# Side-chain chemistry of an antibody interface with the copper chaperone CopZ

A binder to this site on the copper chaperone CopZ from Aquabacterium commune faces a mixed surface. Alanine-rich helices offer little more than methyl groups and backbone, while nearby acidic side chains and polar loops give up water only at a cost. The problem is to cover the nonpolar patch while supplying partners for the polar groups around it.

The target sequence, which may be one domain of the protein, is: MLTLDSDMVSRFTVRNLHMNTHPKALAMNAPTQLTTHELQVKGMSCQHCVKAVTQAVLALDAQAQVGVDLPSGQVSVQTQLSREATAAAIADEGYTVVNP

The starting binder is an antibody Fv with a heavy and a light chain: VH: DVQLQESGPSLVKPSQTLSLTCSVTGDVISVRALSWIRKFPGNRLEYMGYVDASDDAYYNPSLKSRISITRDTSKNQYYLDLNSVTTEDTATYYCANRSYPYWGQGTLVTVSA VL: DIVLTQSPATLSVTPGNSVSLSCRASQSVESLLHWYQQKSHESPRLLIKYATHLESGIPSRFSGSGSGTDFTLSINSVETEDFGMYFCQQKYSSSQTFGGGTKLEIK

The predicted pose of the binder on its target:
Amino acid sequence: MLTLDSDMVSRFTVRNLHMNTHPKALAMNAPTQLTTHELQVKGMSCQHCVKAVTQAVLALDAQAQVGVDLPSGQVSVQTQLSREATAAAIADEGYTVVNP
Amino acid sequence: DVQLQESGPSLVKPSQTLSLTCSVTGDVISVRALSWIRKFPGNRLEYMGYVDASDDAYYNPSLKSRISITRDTSKNQYYLDLNSVTTEDTATYYCANRSYPYWGQGTLVTVSA
Amino acid sequence: DIVLTQSPATLSVTPGNSVSLSCRASQSVESLLHWYQQKSHESPRLLIKYATHLESGIPSRFSGSGSGTDFTLSINSVETEDFGMYFCQQKYSSSQTFGGGTKLEIK
Repeated sequence: MLTLDSDMVSRFTVRNLHMNTHPKALAMNAPTQLTTHELQVKGMSCQHCVKAVTQAVLALDAQAQVGVDLPSGQVSVQTQLSREATAAAIADEGYTVVNP
Repeated sequence: DVQLQESGPSLVKPSQTLSLTCSVTGDVISVRALSWIRKFPGNRLEYMGYVDASDDAYYNPSLKSRISITRDTSKNQYYLDLNSVTTEDTATYYCANRSYPYWGQGTLVTVSA
Repeated sequence: DIVLTQSPATLSVTPGNSVSLSCRASQSVESLLHWYQQKSHESPRLLIKYATHLESGIPSRFSGSGSGTDFTLSINSVETEDFGMYFCQQKYSSSQTFGGGTKLEIK
């Protein structure tokens, strides 16, 4: 399961590298780097919490992909945001991020 | 809609504890974390801290052991306690929803002998 | 703590002219920077969230730009109702901080 997530990030990163290797694109654009953050979040008890966490991240990065495992409190975020910004967005909704 | 209302004393003597209540009405479920902010004379704003849905609190290091922020979900109320106040704690105190732009109207607390 | 420095401290403007207010952070806050207006005897009013996102109900003459450490609030064609204090706030760290404010006043 986790290995498949890493493969998806690798495939997406490789495609971005192909688009980003065009000389003009490299000169005009900051590099877009997608990273997956694995966060432990306390205080989520229902699907409304999942929606709130997801929307908080999407407000900063509309292209982010957010997965939430309610029983464990694990949140997986594929995003161009830093880990710090991702954790801050989730915390701003009123949840504790244990390992920001 | 969410409404926030601060309540508590307007005058506190030095060395006493300042205790304020923030009452939440309307869409109370949308308030998962509540912050306290104060505005000093001269328009300087200071973030004091919050309490969140896990009852975890953050306190501004400048206030350290003097501050406590708690909540009572059965009453939809949040509380600020600030111990050992001095005249430098004179300010307008606000409660605000951490994730949204809802602020109470503010309450002026004067610390004077 | 992350220090937010707002400039200028006071800005005098004739209604109809445009202005820009600056907020600089002592370290990167990425885009987790909000702008507030506060008029006399009122609570702060959120104008812009996450550096650039105009809050619902705020007139389109307000806009925000910047990321990292340098942020700007712009008011196109200032109206008499716009006079008051403007504050920036970073929410990047738990030690949230506000800037010292810019007073916008009639010239």

Numbering is sequential along each chain. Binder residues are labelled heavy or light, and all others belong to the target. Every structure and every effect on binding described here is a computer prediction, with nothing measured. Each round tests a mutation against the baseline, the best design so far.

## 1. Heavy R32K

Heavy R32K leaves predicted affinity about the same, and the baseline stands. In CDR-H1, the arginine forms a salt bridge with E93 and both hydrogen-bonds to and rests against Y95. Lysine trades these for contact with G94, and light L32 loses touch with A88. The contacts do not explain why these losses cost so little.

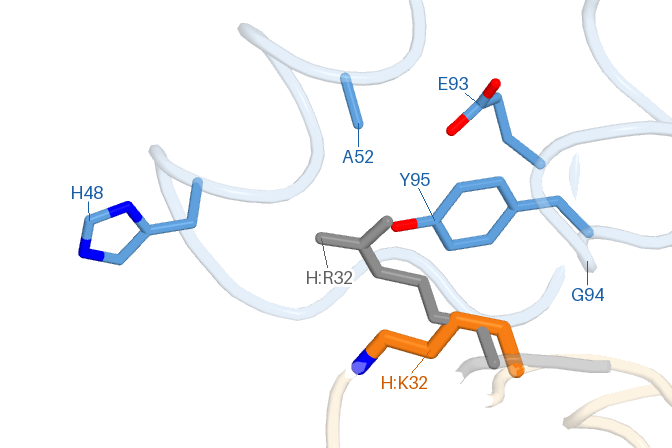
Heavy R32K near target E93, G94 and Y95, with the old side chain in gray, the new one in orange and target residues in blue. Here and below, any dashes link polar atoms that lie close in one sampled model; only those that persist from model to model count as bonds in the text.

## 2. Heavy S54K

With heavy S54K, the design is predicted to bind more weakly, so serine stays. This CDR-H2 residue only grazes K42, G43 and T96, and lysine grazes the first two. Elsewhere, the salt bridge from heavy R32 to E93 and the hydrogen bond from heavy D56 to T96 disappear. A long cation beside K42 may be repelled, unsettling its neighbours.

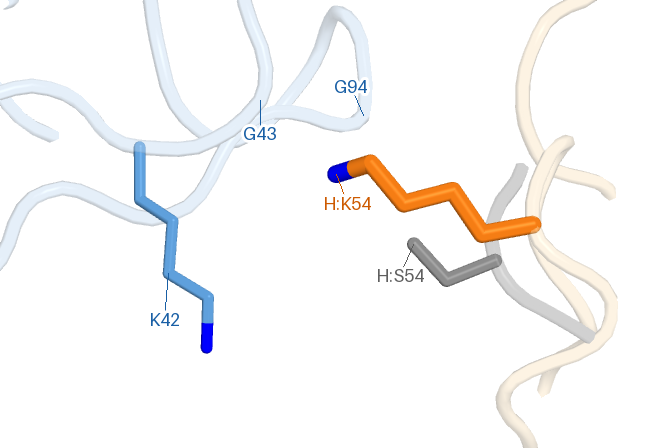
Heavy S54K beside target K42, G43 and G94, with the old binder laid onto the new pose.

## 3. Light L32G

Light L32G ranks far worse and is discarded. The CDR-L1 leucine lies against A85 and A88, whereas glycine makes no lasting target contact. Helical alanines are too short to reach across a gap, so the binder probably has to supply the nonpolar bulk here.

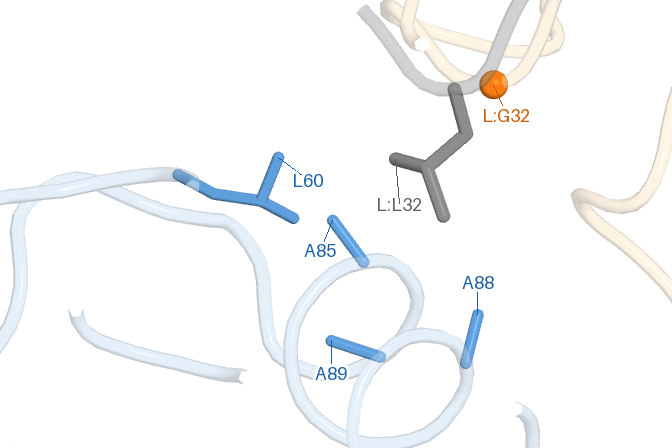
Light L32G facing target L60, A85, A88 and A89.

## 4. Light H53N

Light H53N is predicted to bind more tightly and becomes the baseline. The CDR-L2 histidine only brushes A59, but asparagine hydrogen-bonds to its backbone, and light Y50 gains contact with the same residue. Alanine has no polar side chain, so its backbone is the only available hydrogen-bonding partner. The compact amide appears to reach it better than the imidazole ring does.

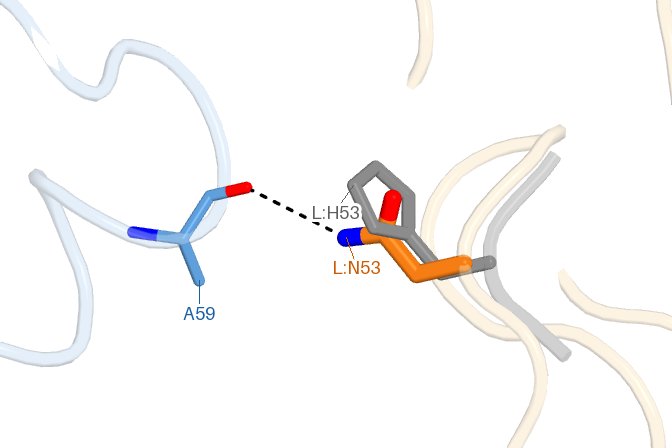
Light H53N next to target A59.

## 5. Light E30V

Predicted affinity falls with light E30V, which is not kept. The CDR-L1 glutamate hydrogen-bonds to S82, in a loop of the target. Valine instead leans on A85, and heavy D56 no longer sits snugly against T96. A small nonpolar contact seems a poor exchange for pairing with the serine.

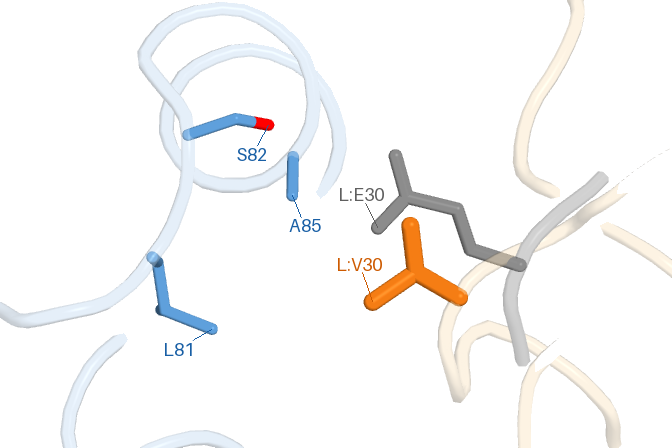
Light E30V near target L81, S82 and A85.

## 6. Light Y50S

Light Y50S is inferior by the score, and the baseline keeps tyrosine. In CDR-L2, its ring covers A59 and L60, while serine scarcely reaches L60. Serine retains a hydroxyl but lacks the ring, which suggests that the broad nonpolar face is what this helical patch needs.

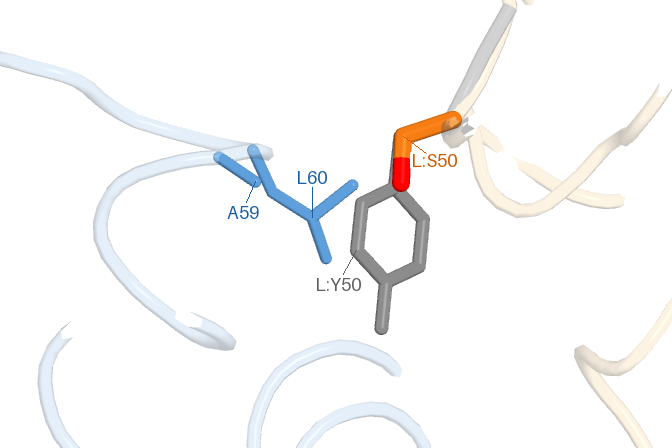
Light Y50S at target A59 and L60, with the old binder laid onto the new pose.

## 7. Light L32W

The calculation strongly disfavors light L32W, and it is dropped. In the current baseline, leucine nestles against L60, A85 and A88. With tryptophan, the binder cannot be placed reliably, so there are no new contacts to interpret. The rigid indole may be too large for the space against the helices.

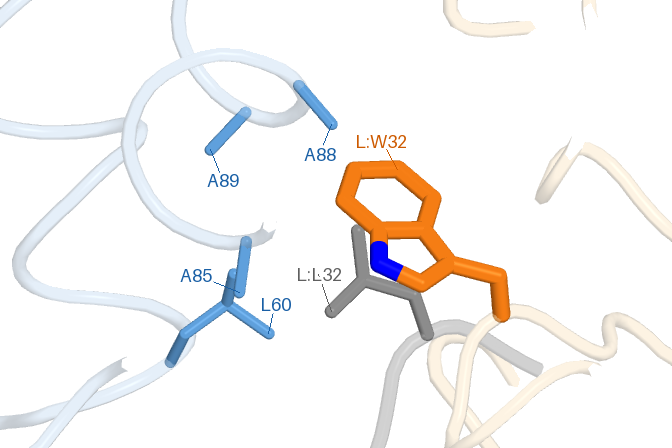
Light L32W with target L60, A85, A88 and A89.

## 8. Heavy R98Y

Heavy R98Y is predicted to bind far more weakly, so arginine remains. From CDR-H3, it hydrogen-bonds to the backbone of A91 and lies along A91 and D92. The tyrosine variant yields no trustworthy binding geometry. A stiff, neutral ring probably cannot replace a flexible cation beside this acidic stretch of helix.

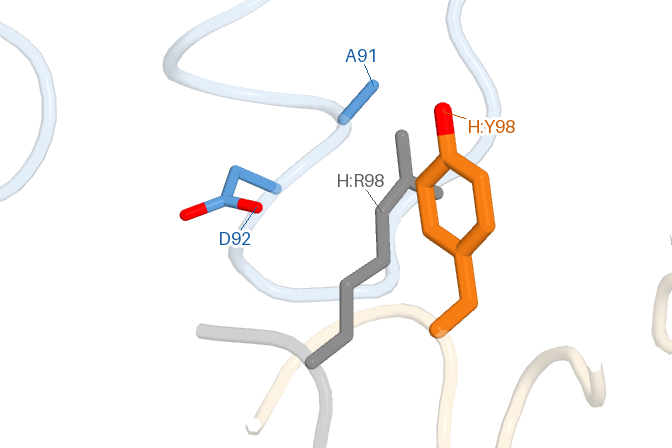
Heavy R98Y near target A91 and D92.

## 9. Light Y92K

Light Y92K ranks level with the baseline and is not adopted. Tyrosine and lysine both rest against E84 from CDR-L3, and lysine forms no salt bridge despite its complementary charge. Its methylene groups may simply stand in for the ring, implying that aromaticity is dispensable here.

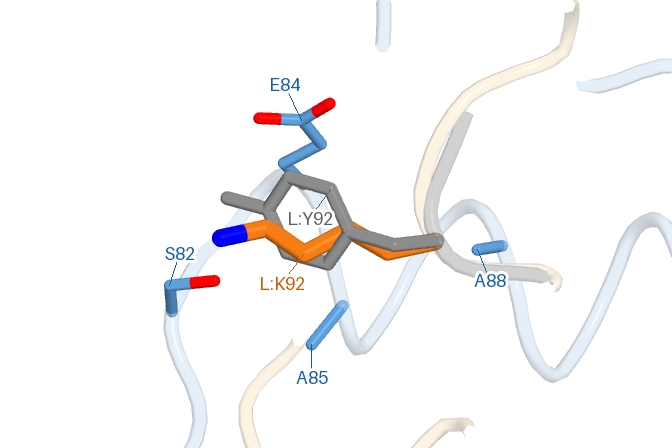
Light Y92K near target S82, E84, A85 and A88.

## 10. Light L32F

With light L32F, predicted affinity falls sharply, and the mutation is set aside. Leucine's contacts with L60, A85 and A88 give way to a complex too uncertain to interpret. Phenylalanine is hydrophobic like leucine, but larger and flat. Together with glycine and tryptophan, it points to a narrow requirement for size and shape.

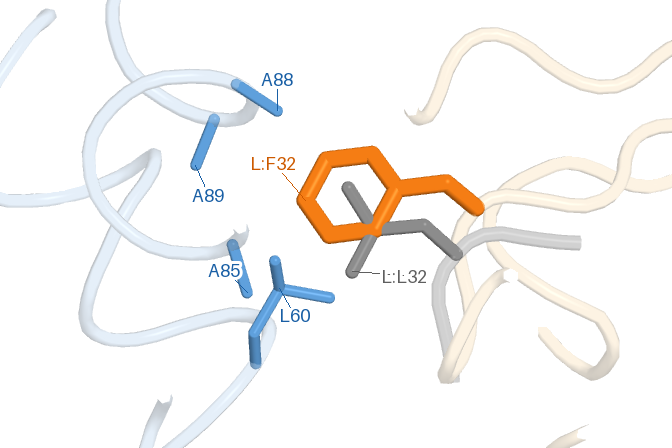
Light L32F with target L60, A85, A88 and A89.

## 11. Light Y50D

Light Y50D is far inferior by the score and is not carried forward. Aspartate keeps tyrosine's contact with L60 but not with A59, and the binder shifts. Light N53 loses its hydrogen bond to A59, while heavy S99 loses a backbone-to-backbone hydrogen bond with D92 and its contact with E93.

Like serine, aspartate removes the ring. It also places a carboxylate against a nonpolar patch near the acidic D92, which may account for the larger penalty.

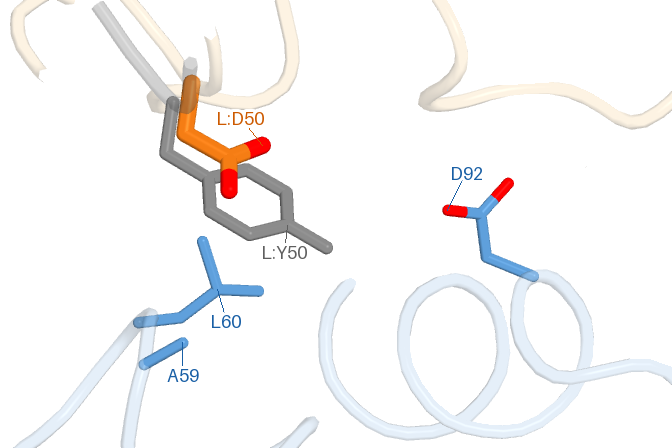
Light Y50D near target A59, L60 and D92.

## 12. Heavy D56G

Heavy D56G makes little difference to predicted affinity, and the baseline is unchanged. The CDR-H2 aspartate forms a salt bridge with K42 and hydrogen-bonds to T96, against which it also rests. Glycine holds no persistent contact. These loop interactions may gain little over the same groups' interactions with water, so an attractive-looking ion pair need not contribute much.

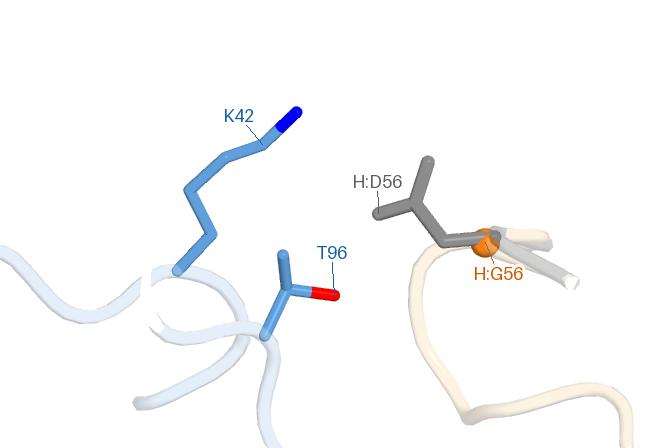
Heavy D56G near target K42 and T96.

## 13. Heavy R98Q

Heavy R98Q ranks worse and is passed over. Glutamine preserves the hydrogen bond to the A91 backbone but loses arginine's close fit along A91 and D92. Heavy D56 also loosens against T96. The milder penalty than with tyrosine suggests that a flexible hydrogen-bond donor does part of the job, with arginine's length and charge likely supplying the rest.

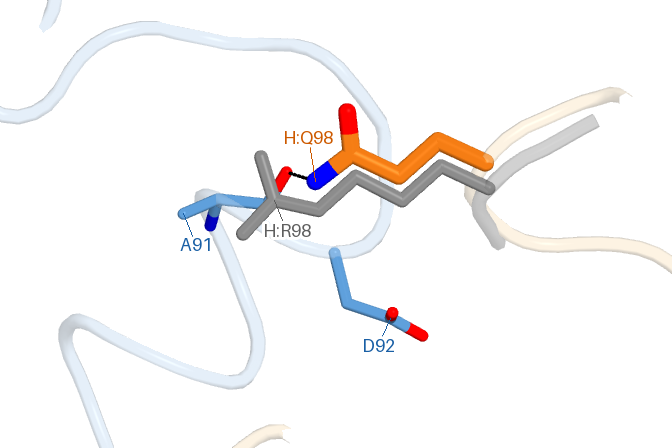
Heavy R98Q near target A91 and D92.

## 14. Light Y92L

Predicted affinity rises with light Y92L, which joins light H53N in the baseline. Tyrosine contacts only E84, whereas leucine lies against both E84 and A85, and heavy S99 gains contact with D92. A branched aliphatic group seems to fit the carbon-rich surface of this helix better than either a ring or lysine's unbranched chain.

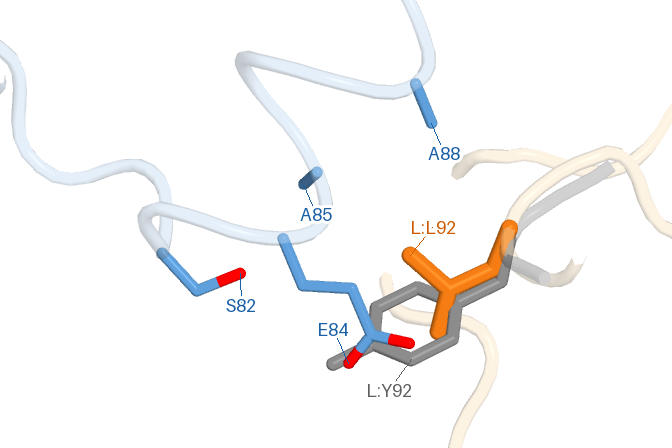
Light Y92L near target S82, E84, A85 and A88.

## 15. Light K91R

Light K91R is about equal to the baseline by the score, so lysine stays. Either side chain forms a salt bridge from CDR-L3 to D92. With arginine, heavy A53 gains a backbone-to-backbone hydrogen bond with G94, heavy S54 meets K42, and light Y50 hydrogen-bonds to D92. These additions bring no clear predicted benefit, and the two cations appear interchangeable.

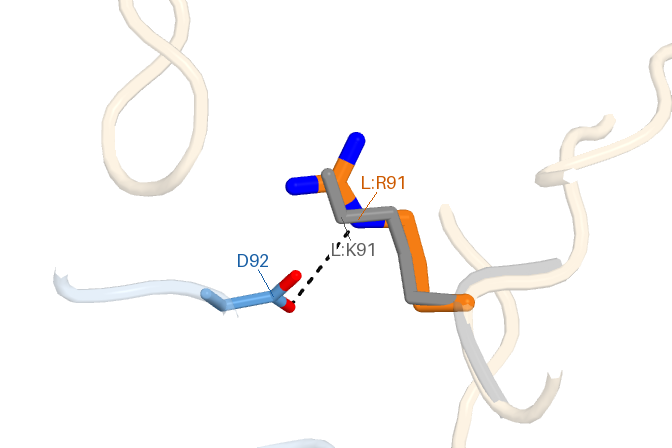
Light K91R beside target D92.

## The resulting design and what the site favors

The best design overall carries light H53N and light Y92L. It ranks far better than the start, and its interface is predicted with confidence.

Its sequence is: VH: DVQLQESGPSLVKPSQTLSLTCSVTGDVISVRALSWIRKFPGNRLEYMGYVDASDDAYYNPSLKSRISITRDTSKNQYYLDLNSVTTEDTATYYCANRSYPYWGQGTLVTVSA VL: DIVLTQSPATLSVTPGNSVSLSCRASQSVESLLHWYQQKSHESPRLLIKYATNLESGIPSRFSGSGSGTDFTLSINSVETEDFGMYFCQQKLSSSQTFGGGTKLEIK

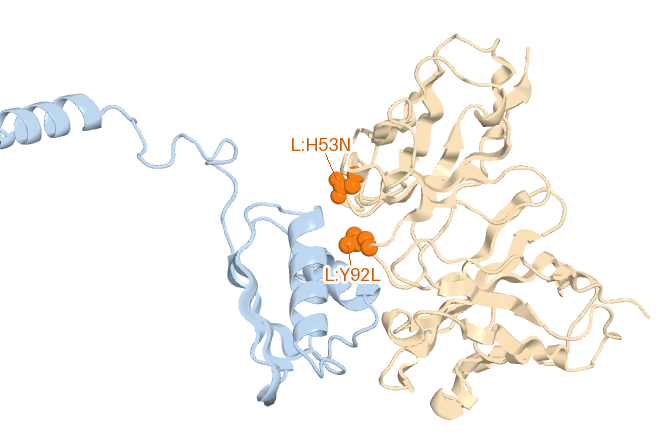
The whole final complex, with the target in pale blue, the binder in pale orange and the side chains that differ from the start as orange spheres.

The predictions favor closely fitted nonpolar side chains over the target's helices. Light L32 covers L60 and A85 in the final complex and does best as leucine. Light Y50 spreads its ring over A59 and L60, and leucine at light 92 suits E84 and A85.

Around this patch, the calculation favors specific polar partners: a small amide at light N53 for the A59 backbone, glutamate at light E30 for S82, and a long cation at heavy R98, which bonds to the A91 backbone and forms a salt bridge with D92 in the final complex. Lysine and arginine serve equally at light 91. Heavy R32 tolerates lysine and heavy D56 tolerates glycine, despite the contacts they lose.

The changes to avoid, on these predictions, are glycine or large rings at light 32, small polar and especially acidic residues at light 50, valine at light 30, neutral replacements at heavy 98, and lysine at heavy 54 beside the target's K42.